# Mutating a nanobody against a Halieaceae protein-tyrosine-phosphatase

The target is a protein-tyrosine-phosphatase from Halieaceae.

Target sequence: MMWFRPELRVLFVCTANVCRSPLAEAMLRHRLRAMGLGRRVQVRSAGTRVGQRGRRPDPRVVKVAGEAGVSLGRIRAAPLVPDMLANSDYVLVMDRGHLSDITVLMGDAPVPESVRLLGEYVSAETAEADIADPYFGHLEGFVEVFSQIDRALDGLVPDLQQRLRGSGLAL

Starting nanobody, numbered sequentially along the chain: QVQLQESGGGLVQAGGSLRLSCAASGSIKFWIKLTWYRQAPGKQREWVATMFWSGRTKYASSVEGRFTLSRDNAKNTVYLQMNSLKPEDTAVYYCNLELVEAEYWGQGTQVTVSS

The two are predicted to dock like this:
């Protein structure tokens, strides 16, 4: 079989996996495909507290993404499980609550260095790195979340490119 | 409960080097970031450098290329290597550790760079 496996695996995490993390998954996948990297980097998303598996993304997220030419495709809510943490090179969470949930999931084991706030890629100086849950707010909150993720991806993509150069795959 | 202890400050001639340490005591499973700030007499506190849990680092433009963060996981310690020191680097240096639900500050260590 002549199938290449991805060189990097990126996992976005939020609470229910219907707003922030599926949006981030779709936005990064969109960028990577435009750059010819879509087969080299696997992008997925999951939720720390998924009540109903297979839920579609929130219609407001689909609307905001669609206005920017980004399709959420067939993304469906999936619960975060420990194997996903172990199998990902990047575990990008949206806020401190997700870090707390992962700390609980890990128990006495240290949190993997792959786990980080997505907002880390925007600015260190601003200190606050949370991307807030827009669910209970107005449409403007979803636009702001899109903008925050977009700025974070401006920092993340160069980091991914540097890691891809360092992978050493001679293809 | 976490306690932070800075060390490594002192008096140095311009162009010299110092290495600051920020050692954390207590049980730490994860931290969001460790940040060095500095404050000169009569001035506002200034961000210097940050290390994230991932090991990624960021630096203020005034120190980039001269200051380097590193860490020793076995000792729960983050280091700030300060090279090519200038009189303008004279300040009290503070480390700040941000956890998920808490934030800790050290007491500060004096750095004095003479001409």
């Amino acid at each position: 079989m002549m199938w290449f496996r991805p060189e990097l695996r990126v996992l976005f995490v939020c609470t229910a996996n219907v707003c922030r993390s599926p949006l981030a998954e779709a936005m990064l996948r969109h960028r990577l495909r435009a750059m010819g990297l879509g087969r080299r980097v696997q992008v997925r998303s999951a939720g720390t507290r998924v009540g109903q598996r297979g839920r579609r993304p929130d219609p407001r997220v689909v609307k905001v993404a669609g206005e920017a030419g980004v399709s959420l495709g067939r993304i469906r809510a999936a619960p975060l499980v420990p194997d996903m943490l172990a199998n990902s090179d990047y575990v990008l969470v949206m806020d401190r609550g997700h870090l707390s949930d992962i700390t609980v999931l890990m128990g006495d084991a240290p949190v993997p260095e792959s786990v980080r706030l997505l907002g880390e890629y925007v600015s260190a100086e601003t200190a606050e790195a949370d991307i807030a849950d827009p669910y209970f707010g107005h449409l403007e909150g979803f636009v702001e979340v899109f903008s925050q993720i977009d700025r974070a991806l401006d920092g993340l993509v160069p980091d991914l490119q540097q890691r891809l150069r360092g992978s050493g795959l001679a293809l | 409960q976490v306690q932070l202890q800075e060390s490594g400050g002192g008096l140095v001639q311009a162009g010299g080097s110092l290495r600051l340490s920020c050692a954390a005591s207590g049980s730490i499973k994860f931290w969001i970031k460790l940040t060095w700030y500095r404050q000169a007499p009569g001035k506002q506190r200034e961000w210097v450098a940050t290390m994230f849990w991932s090991g990624r680092t960021k630096y203020a433009s005034s120190v980039e290329g001269r200051f380097t963060l590193s860490r020793d996981n076995a000792k729960n310690t983050v280091y700030l290597q300060m090279n090519s020191l200038k009189p303008e680097d004279t300040a009290v240096y503070y480390c700040n550790l941000e956890l998920v639900e808490a934030e800790y500050w050290g007491q500060g260590t004096q750095v004095t760079v003479s001409s």

All structures and effects described here come from computational predictions of the binding interface, not from measurements.

## Mutant 1

Q: What does I32E/F52Y do to the starting nanobody?

A: Predicted affinity is higher, making this the best design so far. In CDR1, Glu32 keeps isoleucine's packing against target Arg96 and Leu99, reaches target Leu117 and forms a salt bridge with Arg96, though it sits near the target's like-charged Asp130. In CDR2, Tyr52 still rests on target Glu120, while adding contact with Ala129 and a hydrogen bond to the Ala127 backbone. Either new polar contact could explain the gain.

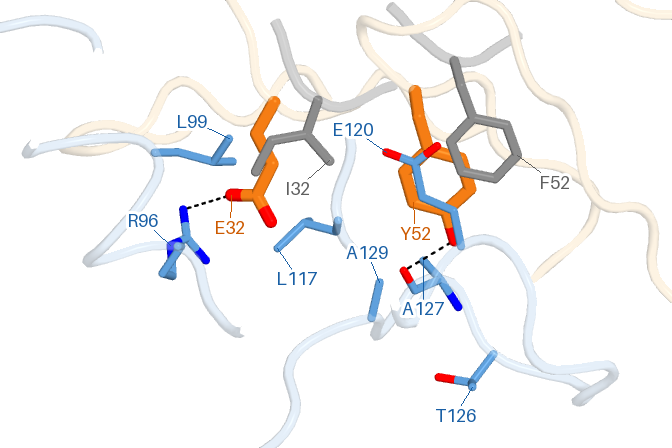
I32E/F52Y near target Arg96, Glu120 and Ala127, with old side chains gray, new ones orange and target residues blue. Each close-up shows one of several predicted models, with close polar atoms joined by dashes; a bond that most other predictions lack is treated as absent in the text.

## Mutant 2

Q: How does F30Y/Y59S/E98W fare?

A: Predicted binding is much weaker, and the nanobody has no reliable placement. Phe30 had packed against target Leu99, Thr103 and Val111, while Tyr59 only grazed the target. In CDR3, tryptophan cannot replace Glu98's salt bridge to target Arg96, one plausible cost.

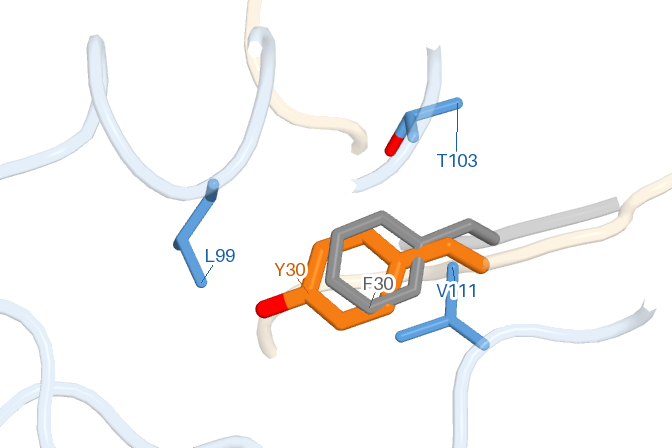
F30Y beside target Leu99, Thr103 and Val111.

## Mutant 3

Q: What happens with W53A/S54R/V100Y?

A: Predicted affinity falls sharply, leaving the pose uncertain. Trp53 had hydrogen-bonded to the backbone of target Val111 and Pro112, and Ser54 to target Glu120. Alanine has no side-chain donor, and arginine may crowd serine's spot against target Arg116. Tyrosine also adds bulk where Val100 met target Ser100.

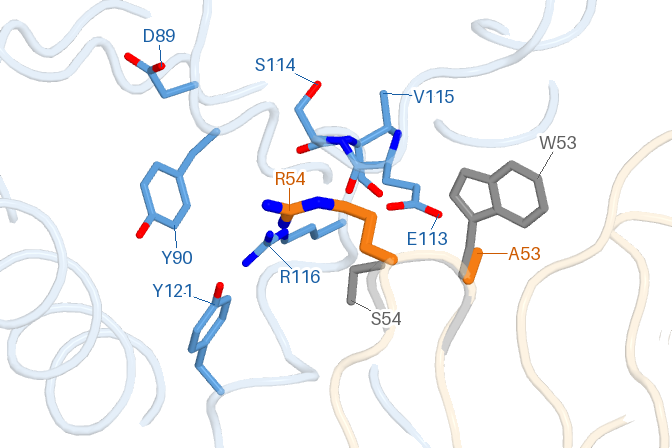
W53A/S54R laid onto the earlier pose, near target Glu113, Val115 and Arg116.

## Mutant 4

Q: And S54L/E101D?

A: Predicted binding is far weaker, with no dependable complex. Glu101 in CDR3 hardly reached target Ser100, so suspicion falls on position 54, where leucine is bulkier than serine and cannot hydrogen-bond to target Glu120.

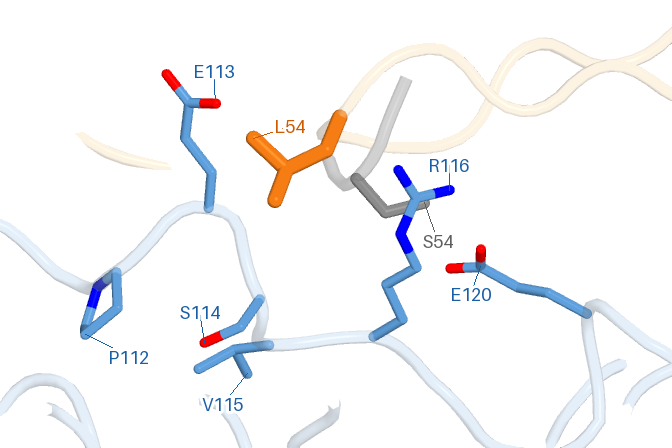
S54L near target Arg116 and Glu120.

## Mutant 5

Q: What comes of K29S/S54D/R56S?

A: This mutant has much lower predicted affinity and no settled pose. Lys29 had no stable contact to lose. Asp54, however, would put a negative charge beside target Glu120, and Ser56 probably cannot match Arg56's reach to the Glu120 backbone and target Tyr121.

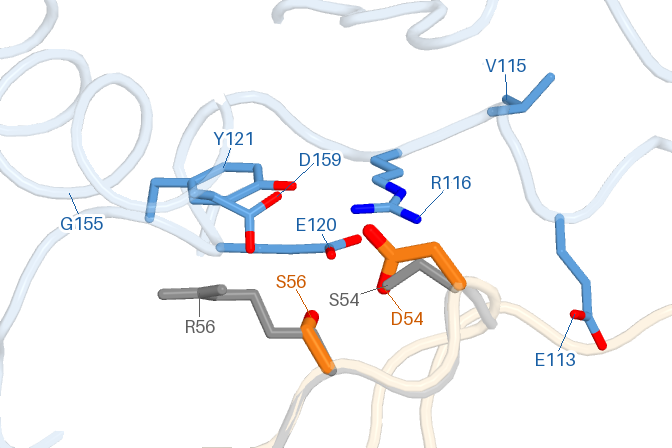
S54D/R56S laid onto the earlier pose, near target Glu120, Tyr121 and Asp159.

## Mutant 6

Q: How does E32V/W53R/E101D compare?

A: Predicted binding is stronger, and this becomes the best design so far. Val32 touches only target Leu99, giving up the Arg96 salt bridge but removing the charge near target Asp130. Arg53 hydrogen-bonds to the backbone of target Val111 and Val115, where tryptophan bonded to Val111 and Pro112. Its flexible chain of donors may suit these carbonyls better, though the credit cannot be separated. Asp101 makes no lasting contact, and its presence here further implicates S54L in mutant 4.

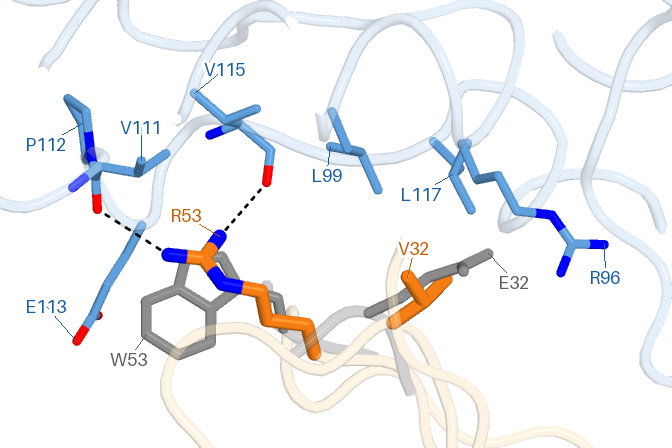
E32V/W53R with target Arg96, Leu99, Val111 and Val115.

## Mutant 7

Q: What is the effect of S54R/R56G/L99Q?

A: Predicted affinity drops steeply, and no clear binding mode emerges. The nanobody's Leu99 only brushed target Arg96, so the CDR2 mutations are likelier causes. Ser54's hydrogen bond to target Glu120 is at stake again, and glycine removes the side chain that lay against target Tyr121.

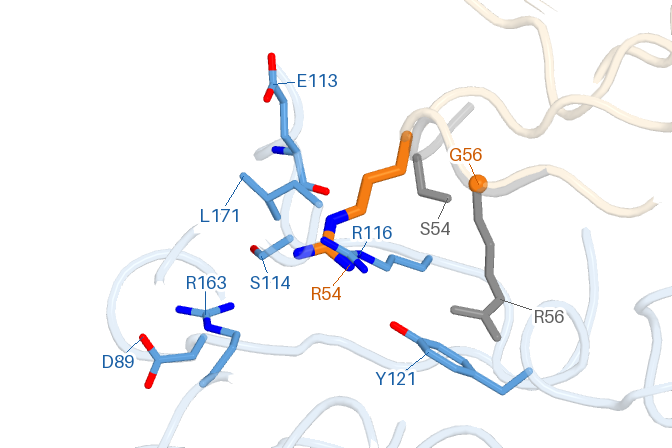
S54R/R56G laid onto the earlier pose, near target Arg116 and Tyr121.

## Mutant 8

Q: Where does Y52L/R53M lead?

A: To much weaker predicted binding, without a trustworthy pose. Tyr52 had bonded to the backbone of target Ala127, and Arg53 to that of target Val111 and Val115. Both replacements are nonpolar, which suggests that filling these spaces is not enough.

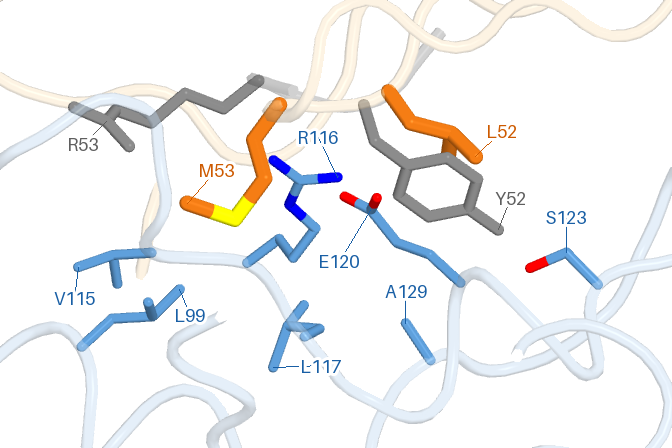
Y52L/R53M near target Val115, Glu120 and Ala129.

## Mutant 9

Q: What about F30V/A102G?

A: Predicted affinity rises, giving a new best design so far. Val30 packs on the same target Leu99, Thr103 and Val111 as phenylalanine, so the ring seems unnecessary. Arg53 gains packing on Val111, while Val32 loses Leu99. Position 102 in CDR3 has no steady contact either way, and the contacts do not clearly explain the gain.

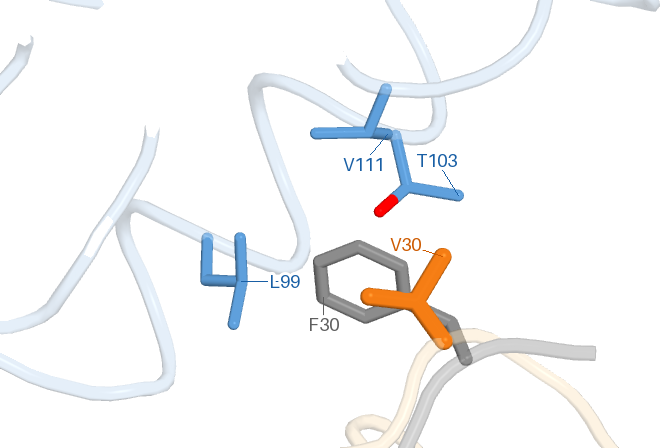
F30V against target Leu99, Thr103 and Val111.

## Mutant 10

Q: What does W31L/T35K change in CDR1?

A: Predicted binding is weaker. Position 31 just skims target Leu99 before and after. Thr35 had packed on target Ala127, which Lys35 scarcely reaches, and nanobody Lys33, Thr50 and Tyr52 lose their Ala127 contacts too. A long, charged side chain may unsettle the fit around this target loop.

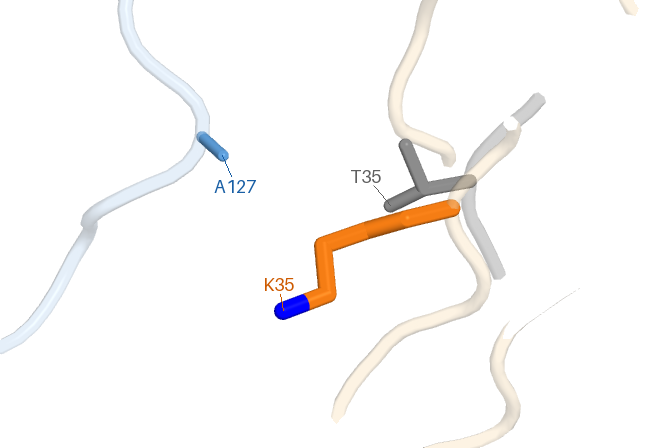
T35K beside target Ala127.

## Mutant 11

Q: How does the design respond to V30M/R53W?

A: Predicted affinity is far lower. Met30 keeps target Leu99 and Val111 but misses Thr103. Trp53 bonds to the backbone of target Val111 and Pro112, yet lacks arginine's bond to Val115 and its packing on Leu99 and Val111. New contacts with target Glu113 do not compensate. Together with mutant 6, this points toward arginine at 53.

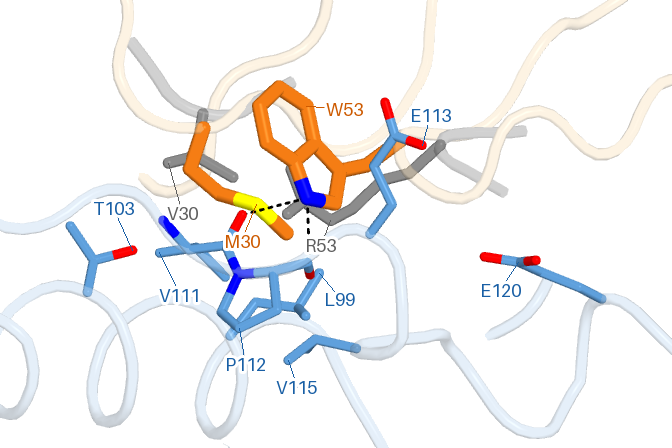
V30M/R53W with target Thr103, Val111, Pro112 and Val115.

## Mutant 12

Q: What follows from T35W/E98Q?

A: A large loss of predicted affinity. Gln98 still lies against target Arg96 but, being neutral, forms no salt bridge. Trp35 has no stable target contact, and nanobody Lys33, Trp47 and Thr50 all lose target Ala127. As with lysine, a bigger residue at 35 seems to disturb its neighbors.

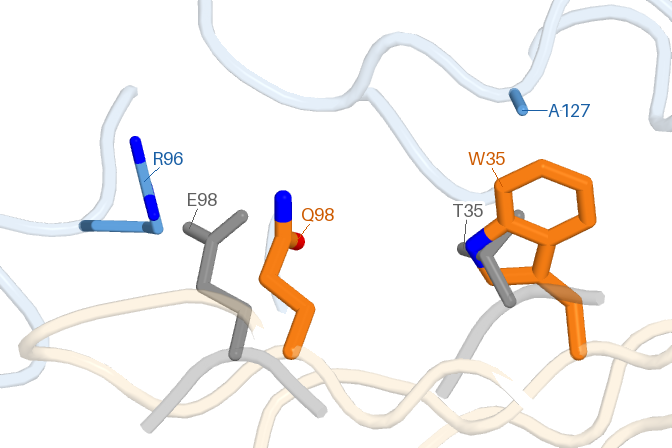
T35W/E98Q with target Arg96 and Ala127.

## Mutant 13

Q: How does R53S/S54G/V100I turn out?

A: Predicted binding weakens greatly. Ile100 adds target Thr103 to valine's contacts with Leu99 and Ser100. But Ser53 loses all of arginine's contacts, Gly54 cannot keep the bond to target Glu120, and nanobody Arg56 loses its salt bridge with target Asp159. The CDR2 losses probably outweigh the extra packing.

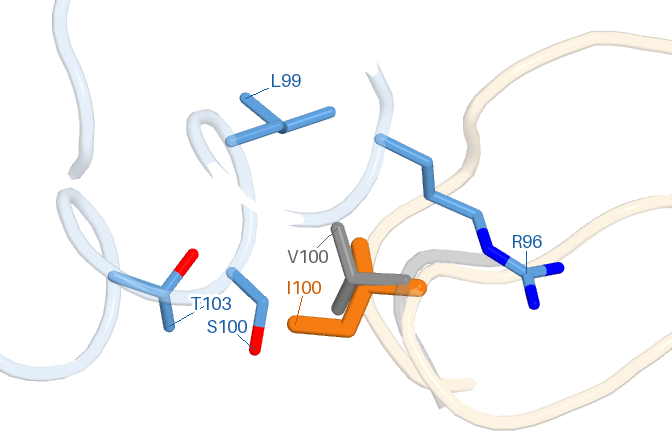
V100I near target Leu99, Ser100 and Thr103.

## Mutant 14

Q: What does V32E/S54R/R56Y bring?

A: Much lower predicted affinity, and an unresolved pose. Glutamate, replacing a valine that touched target Arg96, was tolerated at 32 in mutant 1. That points to CDR2, where Arg54 may be too large and Tyr56 cannot form a salt bridge with target Asp159.

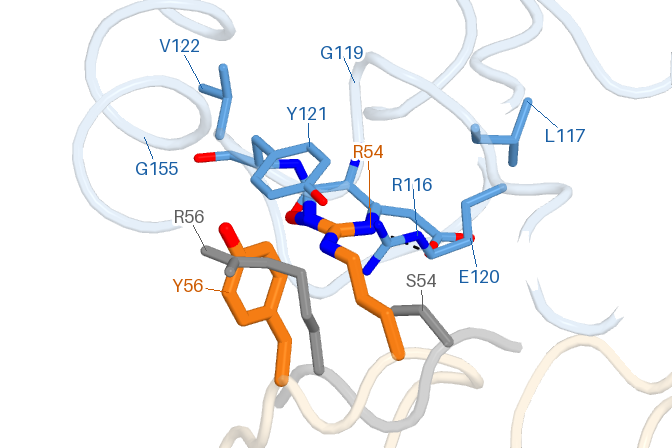
S54R/R56Y near target Arg116, Glu120 and Tyr121.

## Mutant 15

Q: What is the result of V30T/S54G/V100L?

A: Predicted affinity is lower. Thr30 hydrogen-bonds to target Thr103 but loses Val111, while Leu100 keeps valine's contacts. Gly54 again gives up the bond to target Glu120, and several nanobody contacts with target Ala127 disappear. The decline is milder than in mutant 13, perhaps because Arg53 remains.

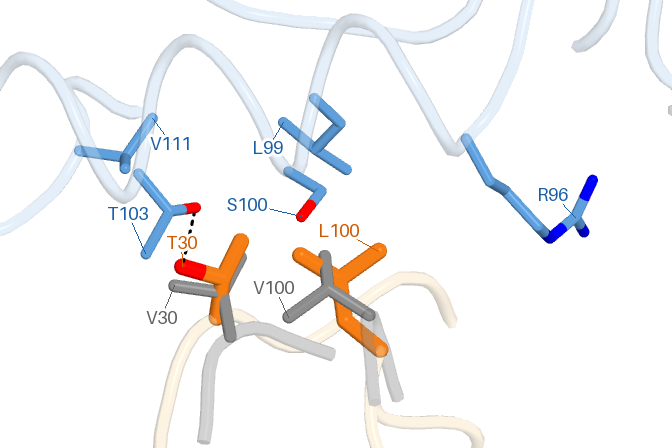
V30T/V100L near target Leu99, Ser100, Thr103 and Val111.

## Mutant 16

Q: How does V30P/V32L/R56Y perform?

A: Predicted binding is much weaker, and the model finds no convincing placement. Proline could distort CDR1 where Val30 met target Leu99, Thr103 and Val111, and Leu32 adds bulk by target Arg96. Tyr56 again removes the charge paired with target Asp159. Any of these might contribute.

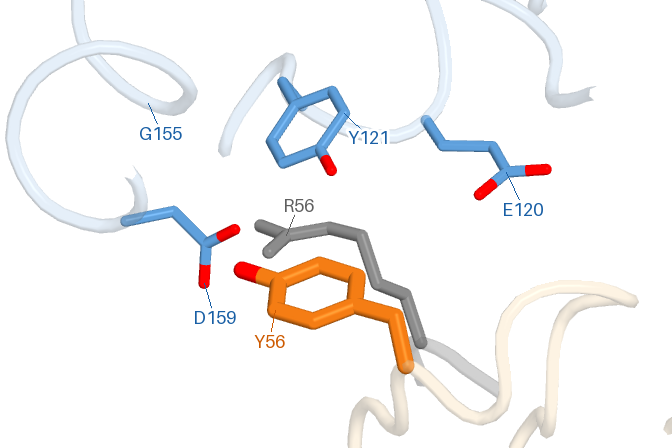
R56Y near target Glu120, Tyr121 and Asp159.

## Mutant 17

Q: What happens with Y52W/R56P?

A: Predicted affinity declines sharply. Trp52 keeps target Glu120 and Ala129 and adds Leu117, but loses tyrosine's bond to the Ala127 backbone. Pro56 only grazes the target, forfeiting arginine's contacts with Glu120, Tyr121 and Asp159. Nearby packing on Ala127 also goes. Extra hydrophobic contact seems a poor trade for these polar links.

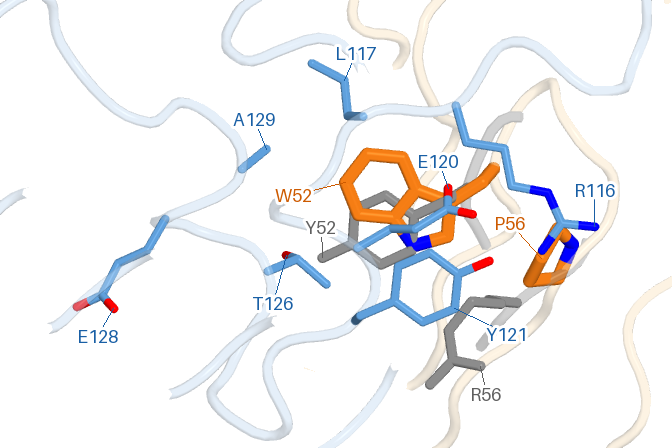
Y52W/R56P with target Leu117, Glu120, Tyr121 and Ala129.

## What this target wants

The best design overall is mutant 9, which carries F30V/I32V/F52Y/W53R/E101D/A102G relative to the start. Its predicted binding is far stronger than the starting nanobody's, and its modelled interface is confident.

Final sequence: QVQLQESGGGLVQAGGSLRLSCAASGSIKVWVKLTWYRQAPGKQREWVATMYRSGRTKYASSVEGRFTLSRDNAKNTVYLQMNSLKPEDTAVYYCNLELVDGEYWGQGTQVTVSS

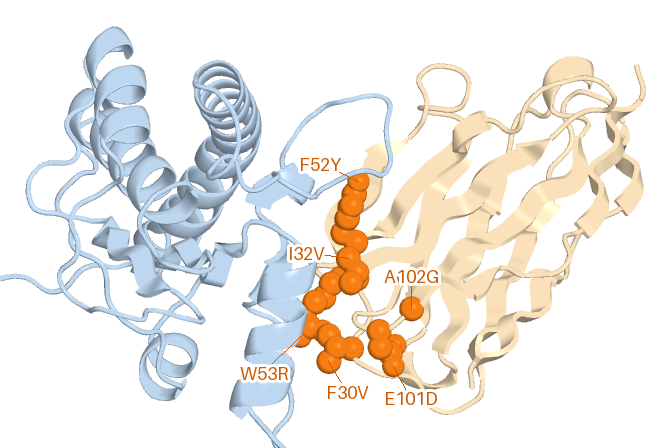
The final complex, with the target pale blue, the nanobody pale orange and side chains that differ from the start as orange spheres.

Mutations always came in groups, so preferences at single positions are inferences. The predictions favor a CDR2 rich in hydrogen-bond donors: Tyr52 for the target's Ala127 backbone, Arg53 for the backbone of Val111, Pro112 and Val115, a small Ser54 for Glu120, and Arg56 for Tyr121 and Asp159. Every mutant that replaces Ser54 or Arg56 has lower predicted affinity.

Elsewhere, they favor a compact, nonpolar Val30 on target Leu99, Thr103 and Val111, and a negative Glu98 facing target Arg96. A small Thr35 appears to let nanobody Lys33, Trp47 and Thr50 close around target Ala127. Position 32 is more forgiving, accepting isoleucine, glutamate or valine.

The predictions argue against bulk at 35 or 54, removing the charge at 56 or 98, and trading CDR2's hydrogen bonds for hydrophobic packing.